Engineer: The site on our target, a DUF4143 domain-containing protein from Hyphomicrobiales, mixes charged side chains, nonpolar patches and exposed backbone. An antibody has to cover it while compensating any polar group that it strips of water.

The target sequence is: MSPEDLVRFFHQRRFPLTDEKYLQTRIEEVFTAEGIAFEREVRLSSKDIIDFIVDGDIGIEVKIKGGKRNIYDQVSRYCAHDRIKSVVLLTAVSMGFPPEIDGKSCYVASLGRGWL

The starting antibody Fv is: VH: EVQLVESGGGLVQPGGSLRLSCAASGFTVSDYEMNWVRQAPGKGLEWVGRIQSKGFIGTTHYAESVKGRFTISRDDSKNSLYLQMNSLKTEDTAVYYCARKEIIYDAGYLFHGGFEPWGQGTTVTVSS VL: DIVMTQTPLSLSVTPGQPASISCKSSQSLVDTDGDIYLNWVLQKPGQSPQRLIYELSNRASGVPDRFSGSGSGTDFTLKISRVEAEDVGVYYCMQDFKLPTFGQGTKLEIK

This is the structural model for those sequences.
């Protein structure tokens, strides 16, 4: 599964946006139902835990709320880990994002008006 | 150096169609949000629509005045942006510019760098 | 859509004198980090638009320091401390907090 396929996967579905933990649980249920190989709450270092890794090397970080700088800094830290080859930011925050950080491709799956 | 060059403008009758092209050099067009902006004769700038970068899987958005009539697309193999204009009206008469939305990373901050570069524009005239 | 309103729409200035252009937005352009998504664009006679200022107050490369942008949530100002002949053109404010929109433009002329 490619990072682009993951963005399309998220865009084709509706997720509740009331609570990040609930959203992560819903994602886990959907991944399991679709047979997508994933790990959850993966510790990359003493300070870095990423919400999901798909197919062993695609990181997924889920953010319903938060400051753009903090989100950027967090994703940037994940991109520094050799295990991560690309990152999908699944977010309701309206923000731009660079296409690449530390040689790792970065993707954004927009939530929010994603009820549609 | 980064450049954008529009082409495909011309004279078309109301109800007609026209396809504009925007060729990019010095950067990879799919890495950036790309925008179309138009300027009617003697008037100001009006945003037309955009296509987001490949990280946003090329999602498109349009101004209400053109929604349903105009379609933005990108051809990565040609490093080019397109604007397909259908059901043209006389009020669509304008110079059409393509522009890149820049994202600037500086001193640990990510800045939205506005539109840079802009192309030279291509003229569309919709007239009986 | 966020409506951008510029005043004045036309400005005639003696060389060496200051100029000020106002832009007002129908909604706040401030995000949760405090960043303000207001841009200024200059279109010189017979030319394509060019970036002047991004994110409220940051001058684009090659823009002289006599240009400055300032403002708050919905009220913004472009100042030129000493107008020069090369500054002639039409100045647009533009927001990209939501889908982009432009002000009507302010034509700057030399007296």
């Amino acid at each position: 599964m490619s990072p682009e396929d993951l963005v399309r996967f998220f865009h084709q579905r509706r997720f509740p946006l009331t609570d990040e933990k609930y959203l992560q649980t819903r994602i886990e249920e959907v991944f399991t139902a679709e047979g997508i190989a994933f790990e959850r709450e993966v510790r990359l270092s003493s300070k870095d835990i990423i919400d999901f890794i798909v197919d062993g090397d695609i990181g997924i970080e889920v953010k319903i709320k938060g400051g753009k700088r903090n989100i950027y800094d967090q994703v940037s830290r994940y991109c520094a880990h050799d295990r991560i080859k690309s990152v999908v930011l699944l977010t309701a925050v309206s923000m731009g994002f660079p296409p690449e950080i530390d040689g790792k491709s970065c993707y954004v799956a927009s939530l929010g008006r994603g009820w549609l | 150096e980064v450049q954008l060059v529009e082409s495909g403008g011309g004279l078309v009758q109301p109800g007609g169609s026209l396809r504009l092209s925007c060729a990019a050099s010095g950067f990879t067009v799919s890495d950036y949000e790309m925008n179309w902006v138009r300027q009617a004769p003697g008037k100001g700038l009006e945003w037309v629509g955009r296509i987001q970068s490949k990280g946003f899987i090329g999602t498109t958005h349009y101004a209400e005045s053109v929604k349903g009539r105009f379609t933005i697309s990108r051809d990565d193999s040609k490093n080019s942006l397109y604007l397909q204009m259908n059901s043209l009206k006389t009020e669509d008469t304008a110079v059409y510019y393509c522009a890149r939305k820049e994202i600037i990373y500086d001193a640990g901050y990510l800045f939205h760098g506005g539109f840079e570069p802009w192309g030279q524009g291509t003229t569309v005239t919709v007239s009986s | 859509d966020i409506v951008m309103t510029q005043t004045p729409l036309s400005l005639s200035v003696t060389p060496g004198q200051p100029a000020s252009i106002s832009c007002k937005s129908s909604q706040s352009l401030v995000d949760t980090d405090g960043d303000i998504y207001l841009n200024w664009v200059l279109q010189k006679p017979g030319q394509s638009p060019q970036r002047l200022i991004y994110e409220l107050s940051n001058r684009a490369s090659g823009v002289p320091d006599r240009f400055s942008g300032s403002g708050s949530g919905t009220d913004f100002t472009l100042k030129i401390s000493r107008v020069e002949a090369e500054d002639v053109g039409v100045y647009y404010c533009m927001q990209d907090f939501k889908l982009p929109t432009f002000g009507q433009g302010t034509k700057l002329e030399i007296k």

Analyst: Every structure and outcome here comes from a computational model, so each is a plausible prediction with no measurement behind it. HC and LC mark the antibody's heavy and light chains, and residues without either label belong to the target. Numbering is sequential along each chain and follows no antibody scheme.

Engineer: The first round puts arginine in place of HC Lys54, in CDR-H2, and methionine in place of HC Tyr109, in CDR-H3. Does this variant bind less or more tightly than the start?

Analyst: Much more tightly, by prediction, and both mutations carry forward. HC Lys54 only grazes the target's Tyr107, whereas arginine rests against Pro99, perhaps because its flat guanidinium group suits a proline ring. HC Met109 lies against Arg69, as the tyrosine does. Elsewhere, LC Lys98 meets Leu116 and HC Ile57 loses touch with Arg8. Since the mutations arrive together, neither can take the credit alone.

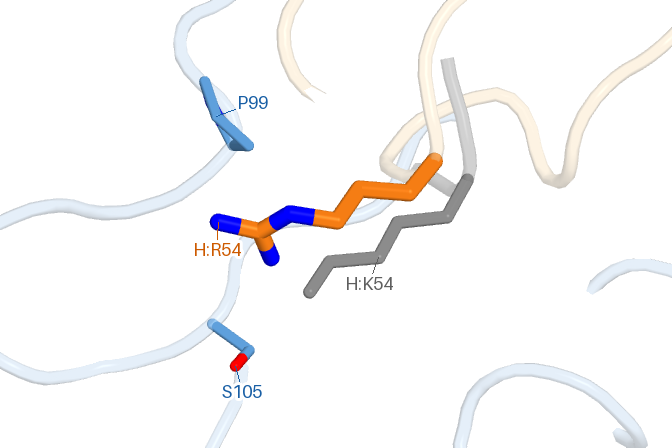
Arginine in place of HC Lys54, with the old side chain gray, the new one orange, and target Pro99 and Ser105 blue. The close-ups each come from a single predicted structure, whose polar contacts are dashed; the text follows the consensus of the predictions, so the two can differ.

Engineer: Does glycine in place of HC Ile57, in CDR-H2, reduce affinity relative to the best design so far?

Analyst: Yes, predicted affinity falls sharply, so isoleucine stays. Its branched side chain sits against Glu4 and Val7 on a target helix. Glycine has no side chain to cover that surface, which may explain the loss, but the variant cannot be placed reliably enough to describe its contacts.

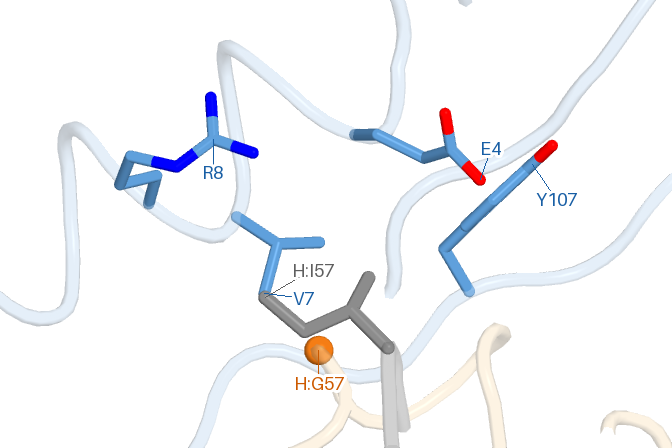
Glycine in place of HC Ile57, with target Glu4, Val7, Arg8 and Tyr107.

Engineer: Does alanine in place of HC Gly55, in the same loop, make this a weaker binder?

Analyst: No, a stronger one in the model, and the alanine is kept. Both residues form a backbone-to-backbone hydrogen bond with Val108, on a target strand. Alanine also reaches Pro99, so its methyl group probably adds nonpolar contact without disturbing that pairing.

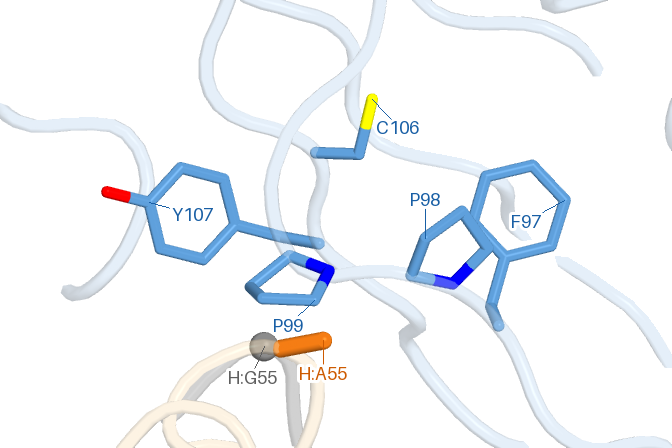
Alanine in place of HC Gly55, with target Phe97, Pro98, Pro99, Cys106 and Tyr107.

Engineer: What consequence does lysine in place of LC Asp31, in CDR-L1, have for binding?

Analyst: Predicted binding becomes weaker, and aspartate stays. It forms a salt bridge with Lys68 on a target helix, while the positively charged replacement finds no lasting partner. Nearby, LC Asp33 loses its packing against Lys68 and its bonds to Arg69. HC His112 gains contact with Met95 and the Gly96 backbone, and LC Glu55 pairs with Lys68, but these gains apparently fall short of the losses.

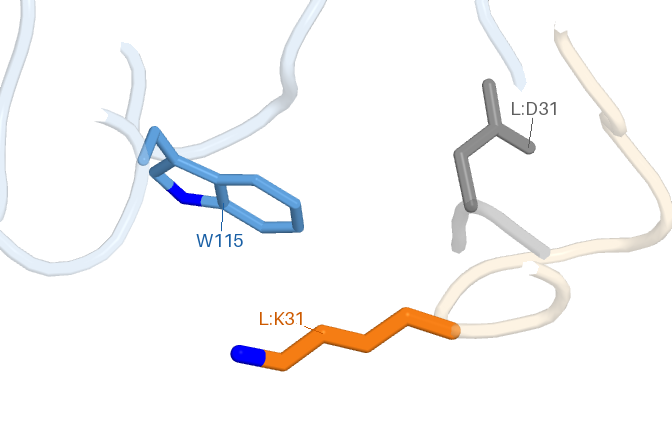
Lysine in place of LC Asp31, with the old binder laid onto the new pose and target Trp115 drawn.

Engineer: Is glycine in place of HC Thr59, in CDR-H2, an improvement or a regression?

Analyst: Neither; it is predicted to bind about as well as the best design so far, which keeps its threonine. Neither residue holds a consistent contact with the target, so there is probably little to lose by removing this side chain.

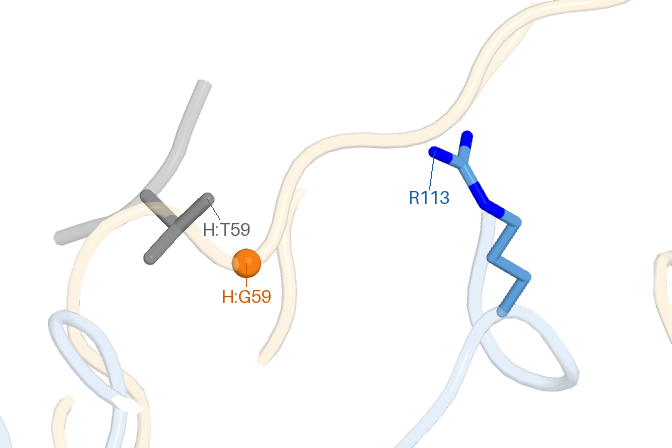
Glycine in place of HC Thr59, with target Arg113.

Engineer: What's the verdict on glutamine in place of HC Leu110, in CDR-H3?

Analyst: Favorable: computed binding improves, and glutamine carries forward. Leucine only brushes Lys68, Arg69 and Gly96. Glutamine settles against Lys68 and Gly96 and hydrogen-bonds to the Gly96 backbone. An amide can satisfy a loop's exposed backbone as a hydrocarbon cannot, which is a likely reason for the gain.

Other contacts shift too. HC Ile57 picks up Arg8 and Tyr107, and HC His61 meets Trp115. Meanwhile HC Phe56 leaves Phe97, and LC Asp33 and LC Asp35 give up their salt bridges with Arg69.

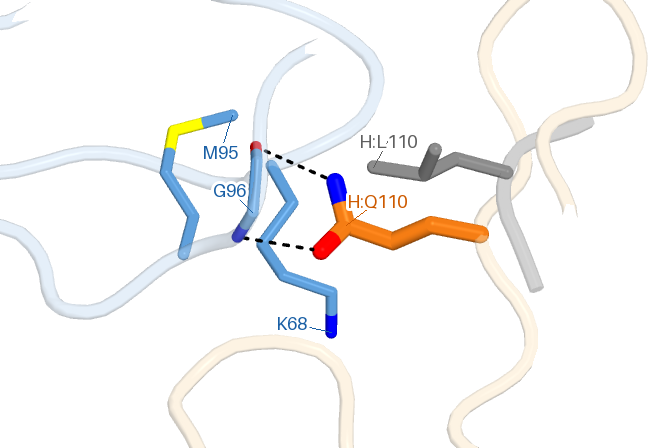
Glutamine in place of HC Leu110, with target Lys68, Met95 and Gly96.

Engineer: With tryptophan in place of that HC Gln110, does the antibody bind less or more tightly?

Analyst: Less tightly, the model predicts, so glutamine remains. The large ring lies against Tyr72, Gly96 and Phe97, but lacks the Lys68 contact and the hydrogen bond to Gly96. HC Ile57 also loses Arg8, and LC Lys98 lets go of Gly114. Extra aromatic surface seems a poor trade for a well-placed polar group here.

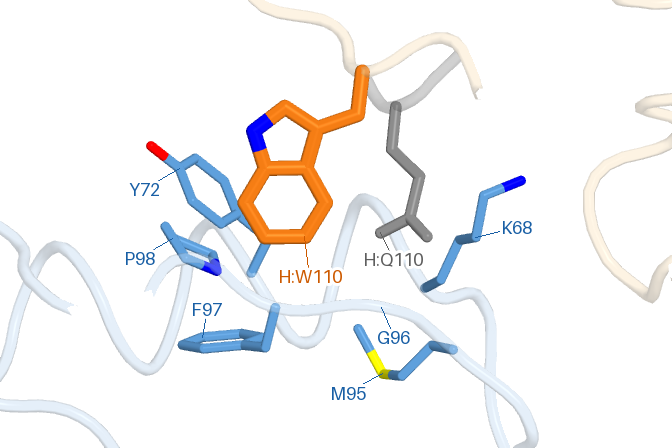
Tryptophan in place of HC Gln110, with target Lys68, Tyr72, Gly96 and Phe97.

Engineer: Does methionine in place of HC Ala107, in CDR-H3, reduce affinity?

Analyst: No, predicted affinity seems steady, and the design keeps alanine. Alanine skims Tyr72, and methionine merely skims Arg69, so the longer chain appears to find nothing to fill. HC His61 loses its packing with Trp115, as does LC Lys98 with Gly114, at no evident net cost.

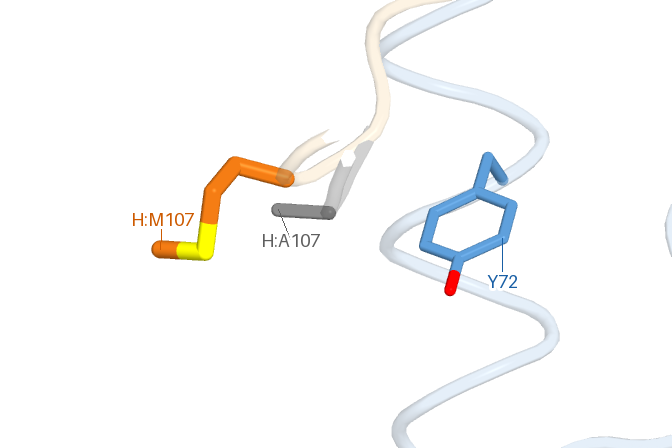
Methionine in place of HC Ala107, with target Tyr72.

Engineer: Does glycine in place of LC Asp31 make the antibody a weaker binder?

Analyst: Yes, much weaker by prediction, and it is not kept. The salt bridge to Lys68 disappears, and glycine makes no stable contact of its own. HC Phe56 and HC Tyr105 come away from Gly96, and HC Tyr105 loses its hydrogen bond to the Phe97 backbone. New contacts from HC Ile103 to Gly96, HC His112 to Met95 and LC Tyr37 to Ser94 do not appear to compensate.

Both replacements at this position suggest that the carboxylate matters. Charge repulsion cannot be the whole story, since glycine costs more than lysine does, though in a slightly different background.

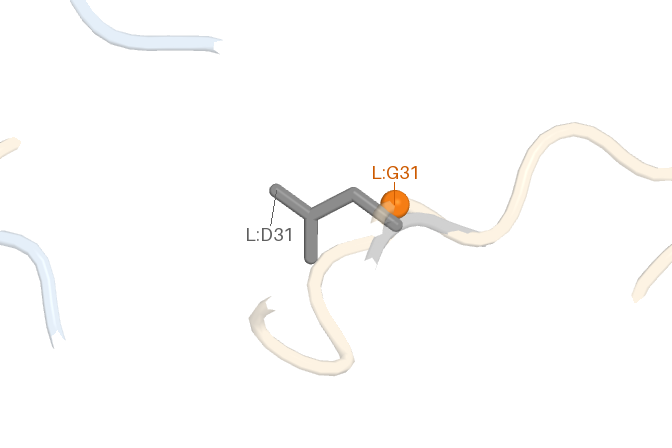
Glycine in place of LC Asp31, with the old binder laid onto the new pose and no target residue close enough to draw.

Engineer: What happens to binding with glutamate in place of LC Asp33 and tyrosine in place of LC Asp35, both in CDR-L1?

Analyst: Modelled binding becomes far weaker, so both aspartates stay. In the best design so far, each forms a salt bridge with Lys68. Glutamate still lies against Gly67 and Lys68 and bonds to the Lys68 backbone, but loses the salt bridge despite keeping the charge. Tyrosine has no persistent contact. HC Ile57, HC His61 and HC Tyr105 also lose Arg8, Trp115 and Gly96, respectively. Poorer charge pairing around Lys68 is a likely cause, but this round cannot divide the blame between the mutations.

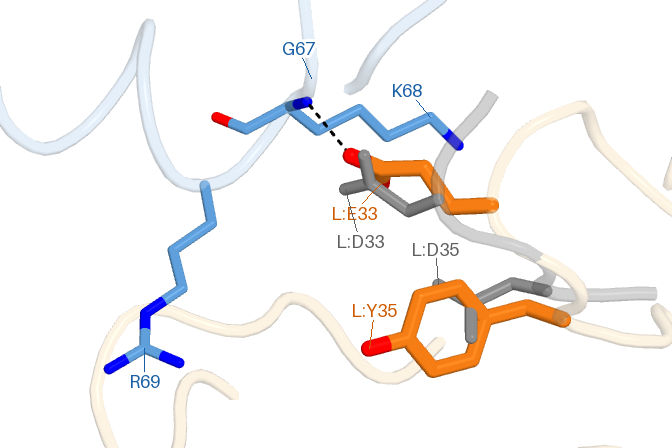
Glutamate in place of LC Asp33 and tyrosine in place of LC Asp35, with target Gly67, Lys68 and Arg69.

Engineer: Is tyrosine in place of HC Gly108, in CDR-H3, an improvement or a regression?

Analyst: A regression in predicted binding, so glycine is retained. It lightly touches the helical residues Lys68, Arg69, Tyr72 and Asp73. Tyrosine leans on Arg69, and HC Phe56 gains Trp115, but HC Gln110 loses Lys68, HC Tyr105 loses Gly96 and HC His61 loses Trp115. A bulky ring so near the helix may unsettle the surrounding fit.

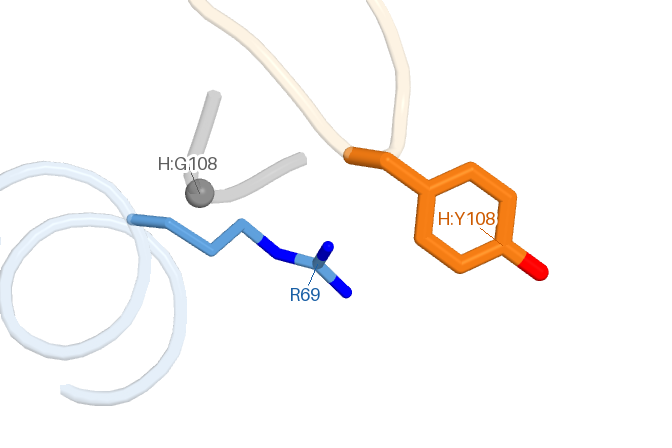
Tyrosine in place of HC Gly108, with the old binder laid onto the new pose and target Arg69 drawn.

Engineer: What's the verdict on lysine in place of HC Ile57 together with aspartate in place of HC Gly108?

Analyst: Unfavorable, with far weaker binding expected, and neither is kept. Beforehand, the isoleucine covers Glu4, Val7, Arg8 and Tyr107, while the glycine grazes the helix bearing Lys68. The variant's position on the target is too uncertain to read new contacts from. Charges could disrupt the fit at either spot, and their effects cannot be separated.

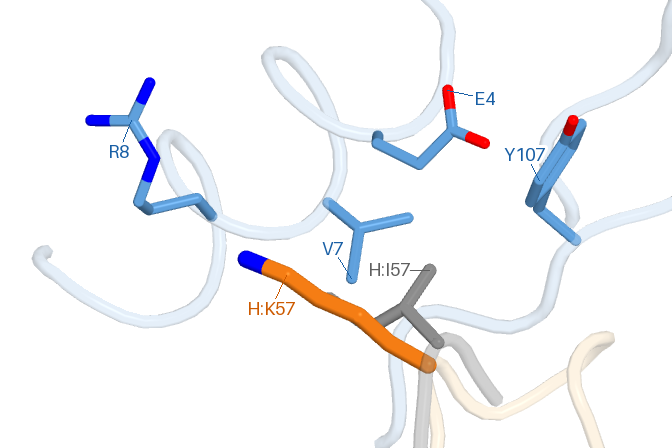
Lysine in place of HC Ile57, with target Glu4, Val7, Arg8 and Tyr107.

Engineer: Does isoleucine in place of HC Gln110 give looser or tighter binding than the best design so far?

Analyst: Looser, in the prediction, so glutamine stays. Isoleucine still touches Lys68 but neither rests on Gly96 nor bonds to it. HC Phe56 gains Phe97 and HC Tyr105 gains Tyr72, while HC Ile57 loses Arg8, HC His61 loses Trp115 and HC Met109 loses Arg69. Leucine, tryptophan and isoleucine all lack the Gly96 hydrogen bond and all trail glutamine, which supports that bond as the reason.

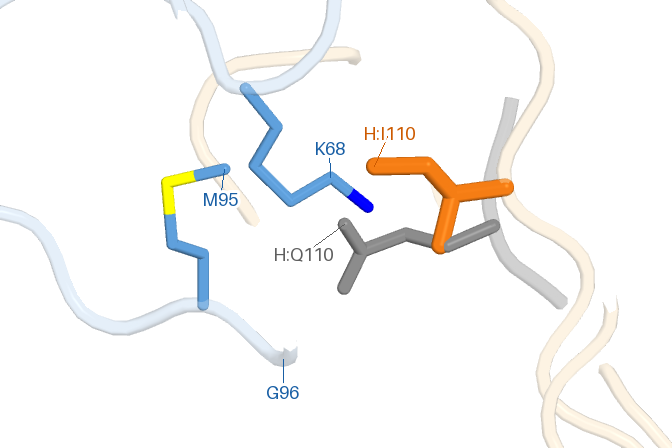
Isoleucine in place of HC Gln110, with target Lys68, Met95 and Gly96.

Engineer: Does tyrosine in place of HC Arg50, in CDR-H2, reduce affinity?

Analyst: Yes, computed affinity drops steeply, and arginine remains. It makes only glancing contact with Trp115, whereas tyrosine presses against Arg113. However, HC His61 loses Trp115, and LC Lys98 loses both its packing and its backbone hydrogen bond at Gly114. The arginine may help position the residues that hold this target loop, although its own contact does not explain so large an effect.

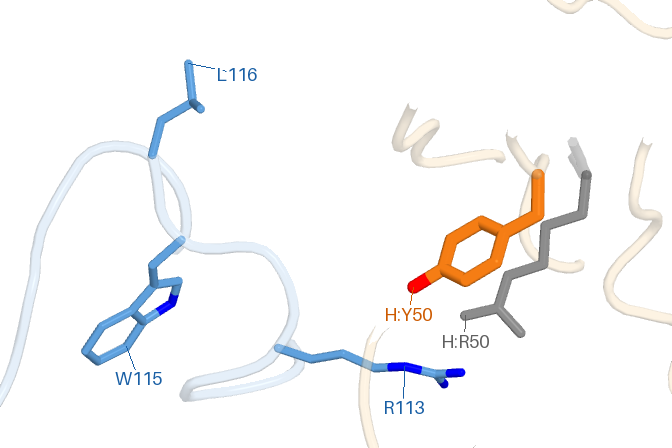
Tyrosine in place of HC Arg50, with target Arg113, Trp115 and Leu116.

Engineer: Which design comes out best overall?

Analyst: The one with HC Arg54, HC Ala55, HC Met109 and HC Gln110, and an unchanged LC. It is predicted to bind far better than the start, and its interface is modelled with confidence.

Its sequence is: VH: EVQLVESGGGLVQPGGSLRLSCAASGFTVSDYEMNWVRQAPGKGLEWVGRIQSRAFIGTTHYAESVKGRFTISRDDSKNSLYLQMNSLKTEDTAVYYCARKEIIYDAGMQFHGGFEPWGQGTTVTVSS VL: DIVMTQTPLSLSVTPGQPASISCKSSQSLVDTDGDIYLNWVLQKPGQSPQRLIYELSNRASGVPDRFSGSGSGTDFTLKISRVEAEDVGVYYCMQDFKLPTFGQGTKLEIK

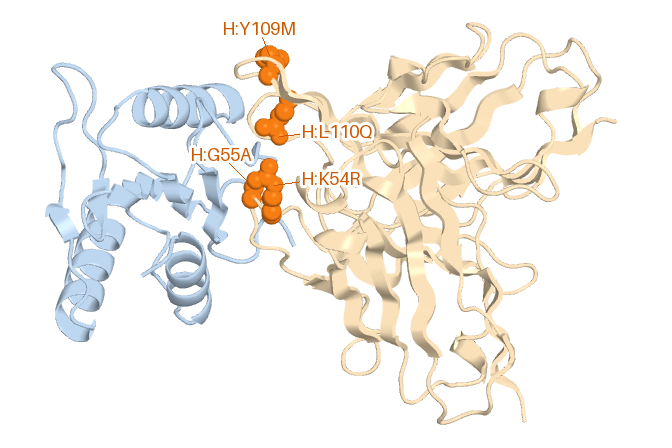
The whole final complex, with the target pale blue, the binder pale orange, and side chains that differ from the start as orange spheres.

Engineer: So what does this target want from a binder?

Analyst: The predictions favor short acidic side chains around the target's Lys68, supplied by LC Asp31, LC Asp33 and LC Asp35, with a hydrogen bond from LC Tyr37. They also favor bonds to exposed target backbone, from the amide of HC Gln110 to Gly96, from HC Tyr105 to Phe97, and from the backbone of HC Ala55 to Val108.

For packing, they favor a branched nonpolar residue, HC Ile57, against the helix bearing Val7, and the small methyl of HC Ala55 at Pro99. HC Arg54 and HC Met109 are supported only as a pair. HC His61 and LC Lys98 hold the loop around Trp115, and HC Arg50 is worth keeping despite its slight contact.

They argue against removing the CDR-L1 aspartates, stripping the side chain from HC Ile57, swapping HC Gln110 for a hydrophobic residue, or putting tyrosine in place of HC Gly108 or HC Arg50. The mutations at HC Thr59 and HC Ala107 change little. Throughout, a new contact has to be weighed against those it displaces elsewhere.